A nanobody against N-acetylmuramic acid 6-phosphate phosphatase

An arginine on a loop was the most distinctive residue of this site on N-acetylmuramic acid 6-phosphate phosphatase, an enzyme from Gammaproteobacteria. It offered a positive charge, several hydrogen-bond donors and a long stem to pack against, with an aspartate beside it and hydrophobic residues nearby. Every structure and binding outcome described here came from computation rather than experiment.

The target sequence was: MLVIFDWDGTLIDSTGKIVGAMQAAIEGLGLPPLEDAPIQNIIGLGLPEAILKLYPHEPASVRESLRVGYSKAFVKADTVPCELYGGVETTLASLKNANMQLAVATGKSRKGLDRQLAKLGWADYFDATRCADETESKPSPLMLQQLLHELDVSVDRALMVGDTEYDLLMAKNAGMASVGVSYGAHSVAHLQTFDPVVIVDHMSELGNYVLGRL

The starting nanobody sequence was: QVQLVESGGGSVQAGGSLRLSCAASGSISKFYALAWFRQAPGKGREGVAVIGFRVRYADAVKGRFTISQDNAKNTLYLQMNSLKPEDTAMYYCAADSKGQRSVSLLSPEAYDYWGQGTQVTVSS

Here is the predicted structure of the unmutated complex.
Amino acid sequence: MLVIFDWDGTLIDSTGKIVGAMQAAIEGLGLPPLEDAPIQNIIGLGLPEAILKLYPHEPASVRESLRVGYSKAFVKADTVPCELYGGVETTLASLKNANMQLAVATGKSRKGLDRQLAKLGWADYFDATRCADETESKPSPLMLQQLLHELDVSVDRALMVGDTEYDLLMAKNAGMASVGVSYGAHSVAHLQTFDPVVIVDHMSELGNYVLGRL
Amino acid sequence: QVQLVESGGGSVQAGGSLRLSCAASGSISKFYALAWFRQAPGKGREGVAVIGFRVRYADAVKGRFTISQDNAKNTLYLQMNSLKPEDTAMYYCAADSKGQRSVSLLSPEAYDYWGQGTQVTVSS
Repeated sequence: MLVIFDWDGTLIDSTGKIVGAMQAAIEGLGLPPLEDAPIQNIIGLGLPEAILKLYPHEPASVRESLRVGYSKAFVKADTVPCELYGGVETTLASLKNANMQLAVATGKSRKGLDRQLAKLGWADYFDATRCADETESKPSPLMLQQLLHELDVSVDRALMVGDTEYDLLMAKNAGMASVGVSYGAHSVAHLQTFDPVVIVDHMSELGNYVLGRL
Repeated sequence: QVQLVESGGGSVQAGGSLRLSCAASGSISKFYALAWFRQAPGKGREGVAVIGFRVRYADAVKGRFTISQDNAKNTLYLQMNSLKPEDTAMYYCAADSKGQRSVSLLSPEAYDYWGQGTQVTVSS
């Protein structure tokens, strides 16, 4: 059995830092201002895809400048580490003790994920990871298909866990079951429209669902 | 060891309905997956319906059959509606206690517990 997690807004409490770093980069380039909500709504996409969604009418060179500026602002802000959501570490340990495989499917870059994994001492914790700069952005199913292939797991023995429509729609496009978390970037009402098997308010509830403790 | 015993099979005319039951001698909530398979004469066992992380159906039965479970009674069900002559087969319930990650839940190789089967015959 395989459980695949999104990173930001699902395992790590980073959505505020992402929004703040994007706002800083927007202001630094003098781009038309955005509210926080549009920025929060693109969390989970690969960075070029997210920026295209935020500024579809700006030239590609301007969007590339924003991508670079965001990356610099986020790395600076991330010198103060984000924390795991409550119950994450305990739940992941319980799944490993039950002989589950664990993976990450994230809109974050490889460099960004590896930096945060190193800070947690989790460089070898997950059985496999996929990042948006290595593959197609969510909601393309390719990231999940690559994880299934690498780990030699049938799609009906895997579960995607995420906080955004991009996670749940990616799972739906892959023919994979999904769980939504209520505490991340997208609302419960929105997540319900993508047919998750359950939406949980705490990671321990995911642990109970997977281990048959409802 | 858990034993699985199917019941509810029989003969019915095309368009009819049957409900199969699979009684387990122990808890069914501890299995990774529960399934119904069928086997027509001279054919291999084919997956019909499965409960894993979610419910799945073979294309041939989708929209006509419904799998369900009652953990309090340790019983798996298959509601079969709009039956066709090609649904004629021996029906088996199965359980997966091993969780072999590379094996599809519609494949008989996924399952290590099997019932003895119940016959379903659909006449035209």

Residues were numbered sequentially along each chain, without an antibody scheme. The binder reached the site through its three variable loops, CDR1, CDR2 and CDR3, and its Asp96 formed a salt bridge with that arginine, target Arg157. Each design made two replacements in the template, meaning the best design up to that point.

Design 1 changed tyrosine 32 to isoleucine in CDR1 and leucine 105 to alanine in CDR3. Predicted affinity stood far below that of the template. Binder Tyr32 had rested on target Met1, while binder Leu105 had covered target Asp156 and Arg157 and made a backbone hydrogen bond to the aspartate. The variant could not be placed reliably, perhaps because two smaller side chains gave up too much packing surface.

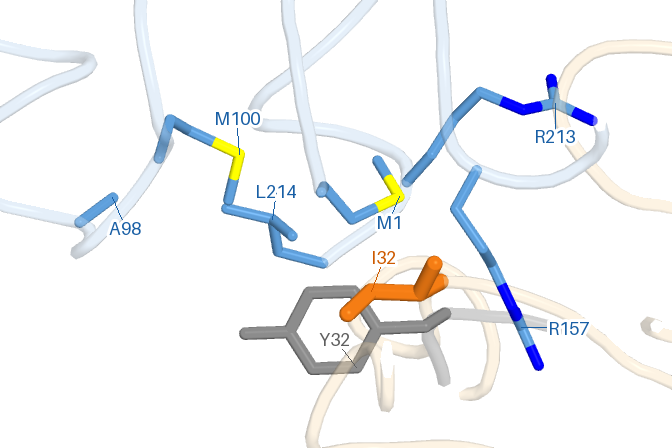
Binder tyrosine 32 to isoleucine near target Met1 and Met100, with the old side chain gray, the new one orange and target residues blue. Only one of the repeated predictions is pictured each time, with dashes for its possible hydrogen bonds; the text goes by what most predictions agree on, which may be fewer bonds.

Design 2 changed phenylalanine 53 to isoleucine in CDR2 and glycine 99 to phenylalanine in CDR3. With these installed, the nanobody was predicted to be a far inferior binder. Its Phe53 had nestled among target Met1, Arg157, Ala158 and Leu159, whereas its Gly99 had only grazed the first two. No dependable complex emerged. A branched side chain may have filled the ring's place poorly, or the new ring may have crowded CDR3.

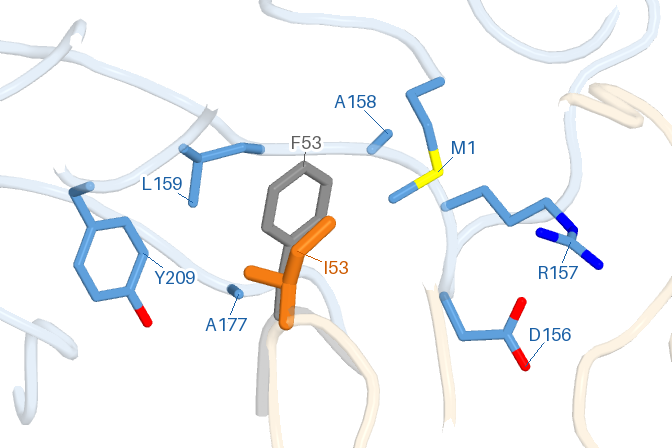
Binder phenylalanine 53 to isoleucine, laid onto the earlier pose, with target Met1, Arg157, Ala158 and Leu159.

Design 3 changed phenylalanine 53 to tyrosine and arginine 56 to tyrosine, both in CDR2. In the modelling, it bound far less favorably than the template, and its position was uncertain. The first replacement added a hydroxyl to a ring in largely nonpolar surroundings, and the second removed the charge that had paired with target Asp156. Either could have been costly.

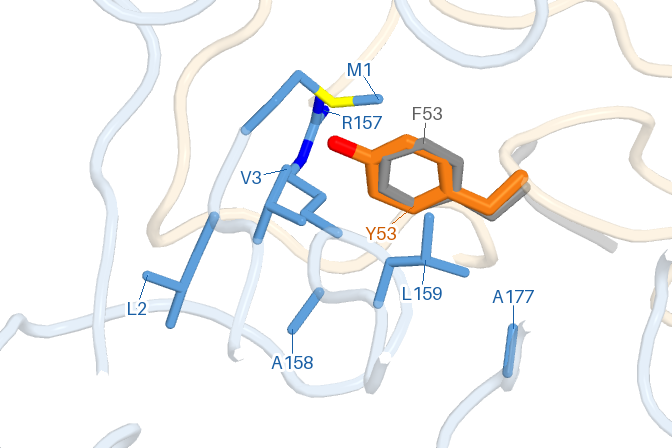
Binder phenylalanine 53 to tyrosine, with target Met1, Val3, Ala158 and Leu159.

Design 4 changed glycine 99 to tyrosine and arginine 101 to valine in CDR3. The takeaway was that predicted binding deteriorated sharply. Binder Arg101 had hydrogen-bonded to target Gln101, lain against target Val153 and paired backbones with target Ser154. Valine lacked that reach and polar tip, and tyrosine added bulk where there had been no side chain. Without a trustworthy bound structure, both remained possible causes.

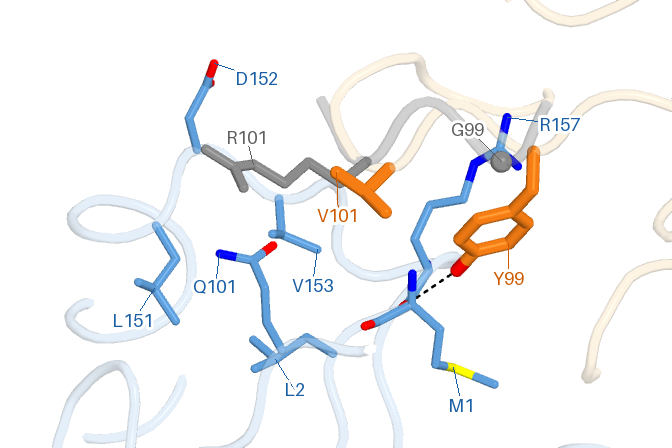
Binder arginine 101 to valine and glycine 99 to tyrosine, with target Met1, Gln101, Val153 and Arg157.

Design 5 changed arginine 54 to lysine in CDR2 and alanine 110 to valine in CDR3. Computed affinity fell far below the template's. Binder Arg54 had hydrogen-bonded to the backbone of target Gly175 and leaned on target Ala177, while binder Ala110 had scarcely reached target Arg157. The variant found no convincing fit. Lysine kept the charge but may have missed the bonding geometry, or valine may have been too bulky.

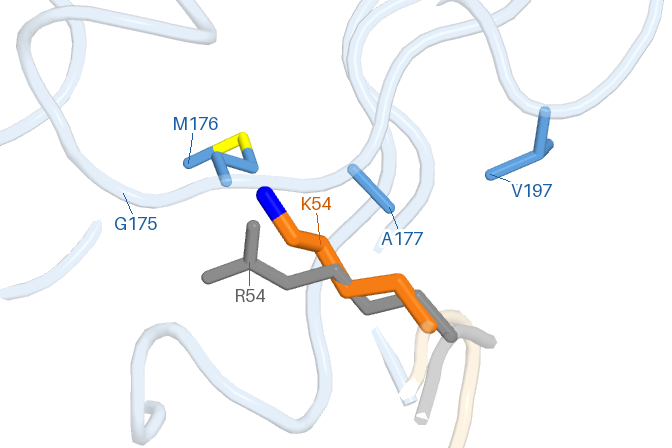
Binder arginine 54 to lysine, with target Gly175, Met176 and Ala177.

Design 6 changed glutamine 100 to alanine and serine 102 to lysine in CDR3. So equipped, the nanobody was expected to be a much poorer binder. The backbone of its Gln100 had bonded to target Arg157, and its Ser102 had sat against target Asp152. Lysine beside aspartate looked attractive by charge, yet no reliable arrangement resulted, possibly because the long side chain disturbed the loop.

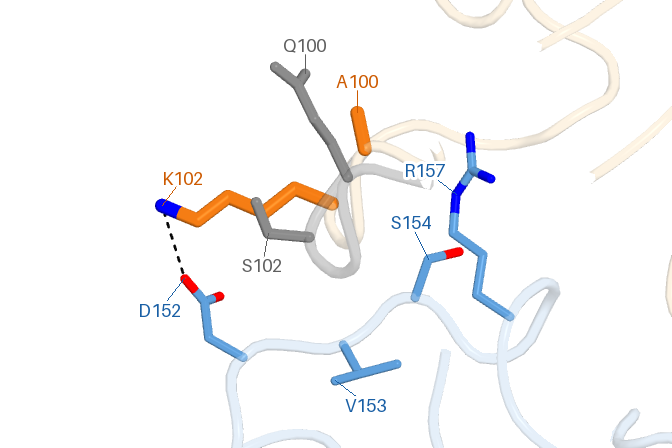
Binder serine 102 to lysine and glutamine 100 to alanine, with target Asp152, Ser154 and Arg157.

Design 7 changed valine 103 to isoleucine and leucine 106 to phenylalanine in CDR3. In the modelled complex it bound more favorably, and it became the template. Binder Ile103 kept the backbone hydrogen bond to target Arg157. Binder Phe106, like the leucine before it, only brushed target Asp156, and binder Arg56 stopped packing against that aspartate. These contacts did not explain the gain, though the larger hydrophobic side chains may have steadied the loop.

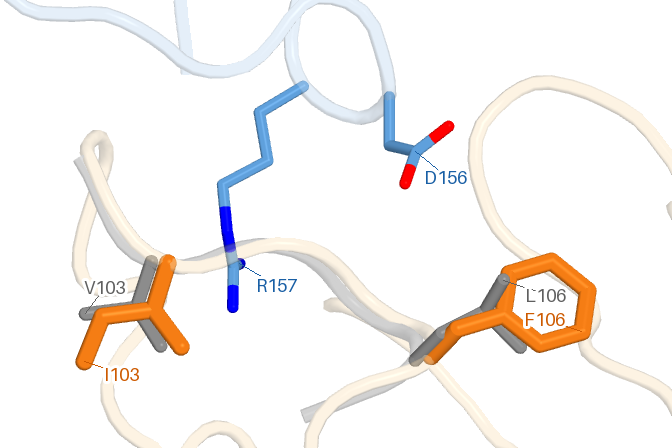
Binder valine 103 to isoleucine and leucine 106 to phenylalanine, with target Asp156 and Arg157.

Design 8 changed tyrosine 32 to tryptophan and glycine 99 to tryptophan. The upshot was a steep decline in predicted binding. Binder Trp32 kept contact with target Met1 and Leu214, adding target Met100 and a backbone hydrogen bond to target Arg213, while binder Trp99 pressed on target Met1 and Arg157. However, binder Phe53 traded target Arg157 and Val210 for Ala177, Tyr209 and Arg213, and lost its backbone bond to that tyrosine. The added bulk seemed to buy contacts by unseating this ring.

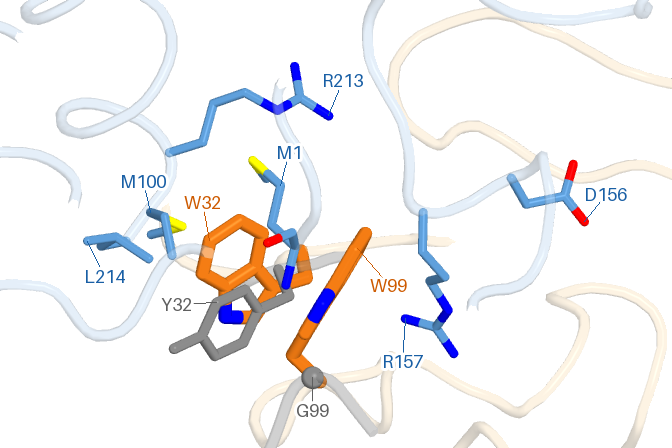
Binder tyrosine 32 and glycine 99 each to tryptophan, with target Met1, Met100, Arg157 and Arg213.

Design 9 changed isoleucine 103 to proline and leucine 105 to arginine. Expected affinity stood far beneath that of the template. The old CDR3 residues had made backbone hydrogen bonds to target Arg157 and Asp156, respectively, and the variant had no credible placement. Proline, rigid and lacking an amide hydrogen, may have distorted this stretch, while the new arginine may have been repelled by target Arg157.

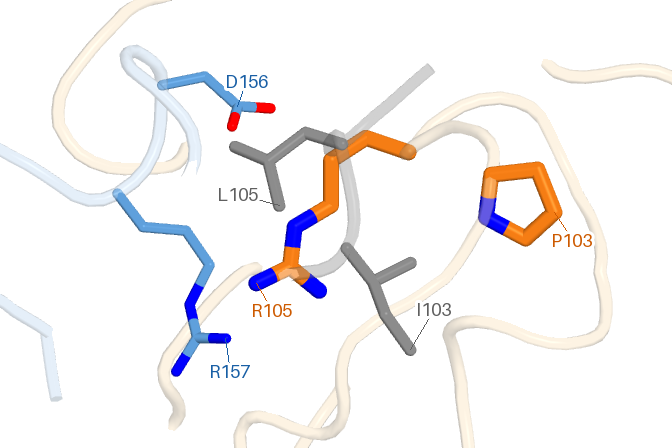
Binder leucine 105 to arginine and isoleucine 103 to proline, with target Asp156 and Arg157.

Design 10 changed isoleucine 28 to proline in CDR1 and arginine 54 to glutamate in CDR2. With both in place, it was predicted to be a superior binder and became the template. Binder Glu54 still touched target Ala177 but lost the bond to the backbone of target Gly175. Binder Arg56 took over that bond, and its salt bridge with target Asp156 gave way to packing. Binder Tyr32 gained a bond to the backbone of target Ala98, while binder Arg101 lost one to that of target Asn99. Binder position 28 made no lasting contact before or after, so any benefit from proline was presumably indirect.

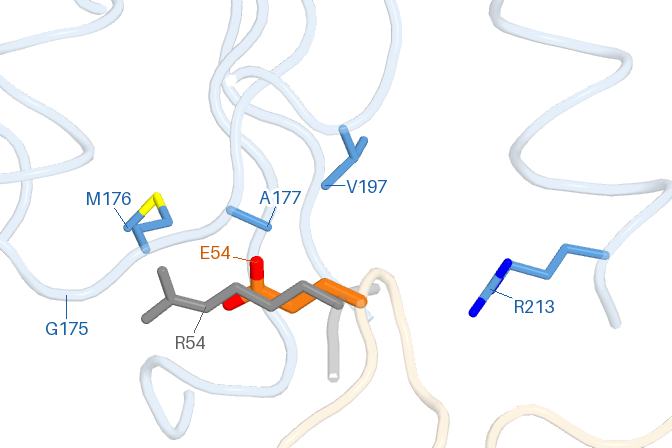
Binder arginine 54 to glutamate, with target Gly175, Ala177 and Arg213.

Design 11 returned glutamate 54 to arginine and changed serine 102 to glycine. As modelled, it bound much less favorably than the template. Binder Arg54 reclaimed target Gly175, and binder Arg56 resumed its salt bridge with target Asp156. Binder Gly102 kept serine's backbone bond to target Asp152 but lost its packing there. The result fitted a preference for glutamate at position 54, although a looser CDR3 could equally have caused it.

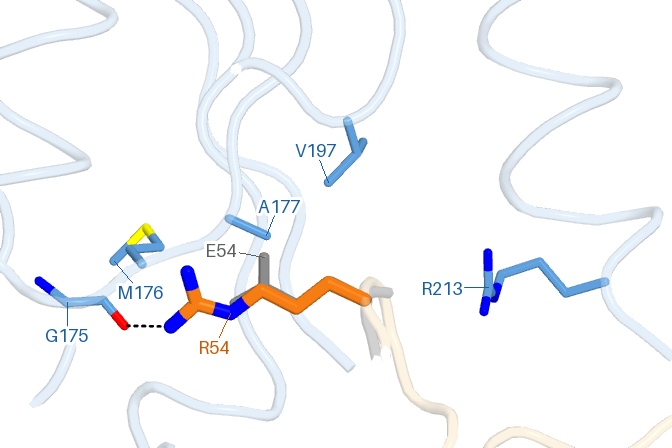
Binder glutamate 54 to arginine, with target Gly175, Ala177 and Arg213.

Design 12 changed serine 29 to phenylalanine and alanine 33 to asparagine in CDR1. In short, computed binding worsened greatly. Binder Ser29 had just skimmed target Leu214, and neither Ala33 nor the new residues held any steady contact. Nevertheless, the nanobody shifted, and its Tyr32 lost both target Met1 and the bond to target Ala98. The replacements probably acted by reshaping the loop around that tyrosine.

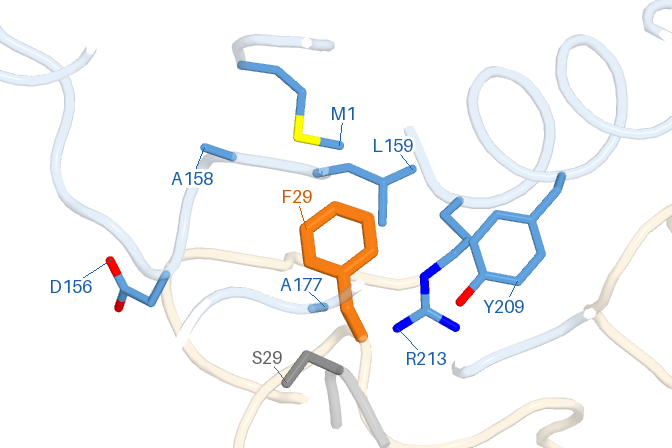
Binder serine 29 to phenylalanine, with the old binder laid onto the new pose near target Met1, Tyr209 and Arg213.

Design 13 changed glycine 52 to serine in CDR2 and phenylalanine 106 to methionine in CDR3. Predicted affinity stood below the template's. Binder Ser52 preserved the backbone hydrogen bond to target Arg213, and binder position 106 stayed at the fringe of target Asp156. Farther away, binder Tyr32 lost its bond to target Ala98. That may have contributed, but the local contacts offered no explanation.

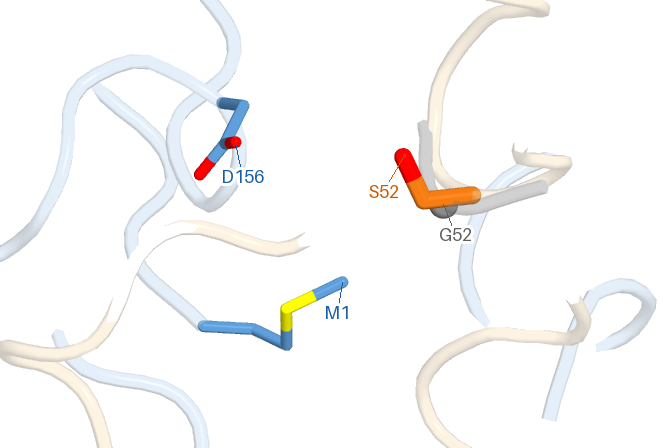
Binder glycine 52 to serine, with target Met1 and Asp156.

Design 14 changed lysine 30 to glutamate in CDR1 and arginine 101 to histidine in CDR3. Carrying these, the nanobody was expected to be a far weaker binder. Its Lys30 had made only glancing contact with target Leu214, whereas its Arg101 had engaged target Gln101, Val153 and Ser154. The bound geometry was left unresolved. Histidine, like valine earlier, may have been too short, though the charge reversal could also have mattered.

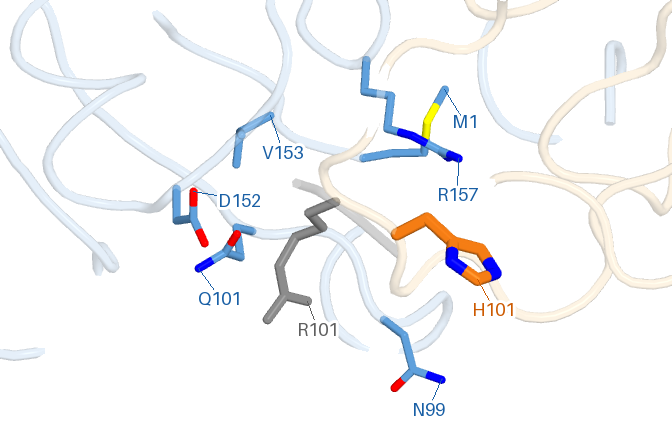
Binder arginine 101 to histidine, laid onto the earlier pose, with target Asn99, Gln101 and Val153.

Design 15 changed phenylalanine 53 to leucine and serine 102 to methionine. In the computed complex, it bound far less favorably than the template. Binder Leu53 retained target Met1 and Ala158 but lost the ring's contacts with target Val3, Arg157, Leu159 and Val210, suggesting an underfilled patch. Binder Met102 still lay against target Asp152 but lost the backbone bond. The bonds from binder Tyr32 to target Ala98 and from binder Gly52 to target Arg213 also disappeared.

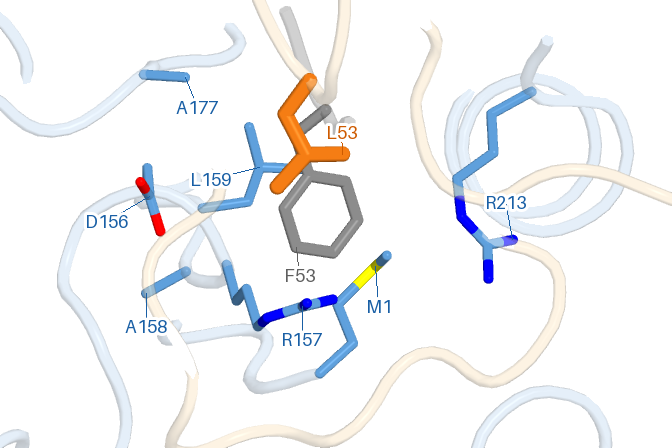
Binder phenylalanine 53 to leucine, with target Met1, Arg157, Ala158 and Leu159.

Design 16 changed lysine 98 to asparagine and glycine 99 to arginine in CDR3. The takeaway was that predicted binding improved, and both replacements were kept. Where lysine had made no stable contact, binder Asn98 packed against target Met1 and hydrogen-bonded to its backbone and to target Arg157. A short, neutral amide plausibly suited that arginine better than another positive charge. Binder Arg99 had no persistent target contact, so it may have avoided the crowding suspected with aromatic rings there. Elsewhere, binder Tyr32 gained target Met100, and binder Arg101 lost target Val153.

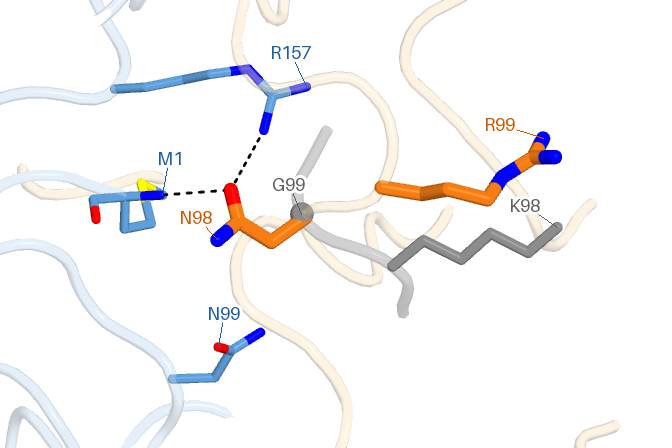
Binder lysine 98 to asparagine and glycine 99 to arginine, with target Met1, Asn99 and Arg157.

Design 16 was the best overall, with predicted binding far better than at the start. It carried the new residues Pro28, Glu54, Asn98, Arg99, Ile103 and Phe106.

Its sequence was: QVQLVESGGGSVQAGGSLRLSCAASGSPSKFYALAWFRQAPGKGREGVAVIGFEVRYADAVKGRFTISQDNAKNTLYLQMNSLKPEDTAMYYCAADSNRQRSISLFSPEAYDYWGQGTQVTVSS

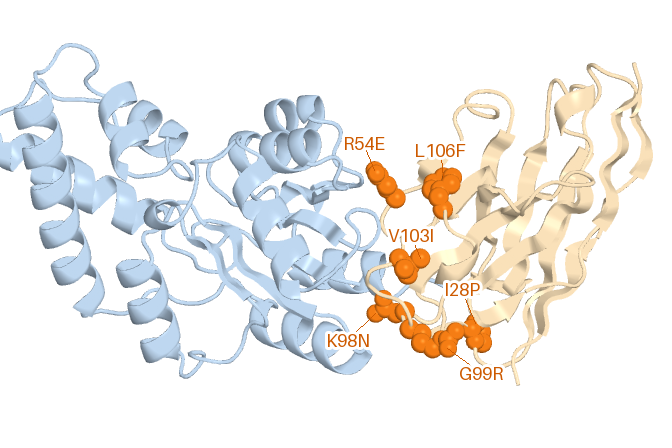
The whole final complex, with the target pale blue, the binder pale orange and side chains that differ from the start as orange spheres.

The predictions favored a binder with phenylalanine at position 53, spread over target Met1, Leu2, Val3, Arg157, Ala158, Leu159 and Val210, and tyrosine at 32 against target Met1 and Met100. They favored surrounding target Arg157 with an acid at binder position 96, a small amide at 98, backbone hydrogen bonds from 100 and 103, and leucine at 105. Alongside, the long binder Arg101 reached target Gln101, while the small Ser102 and Ser104 met target Asp152 and Asp156. In CDR2, the preferred arrangement put binder Glu54 on target Ala177 and bonded binder Arg56 to target Gly175.

The predictions disfavored designs that replaced binder Phe53 or Tyr32, shortened Arg101, exchanged Ser102 or Leu105, or put proline at 103, an aromatic ring at 99 or larger residues at 29 and 33. Because replacements came in pairs, each of these single-position lessons remained an inference.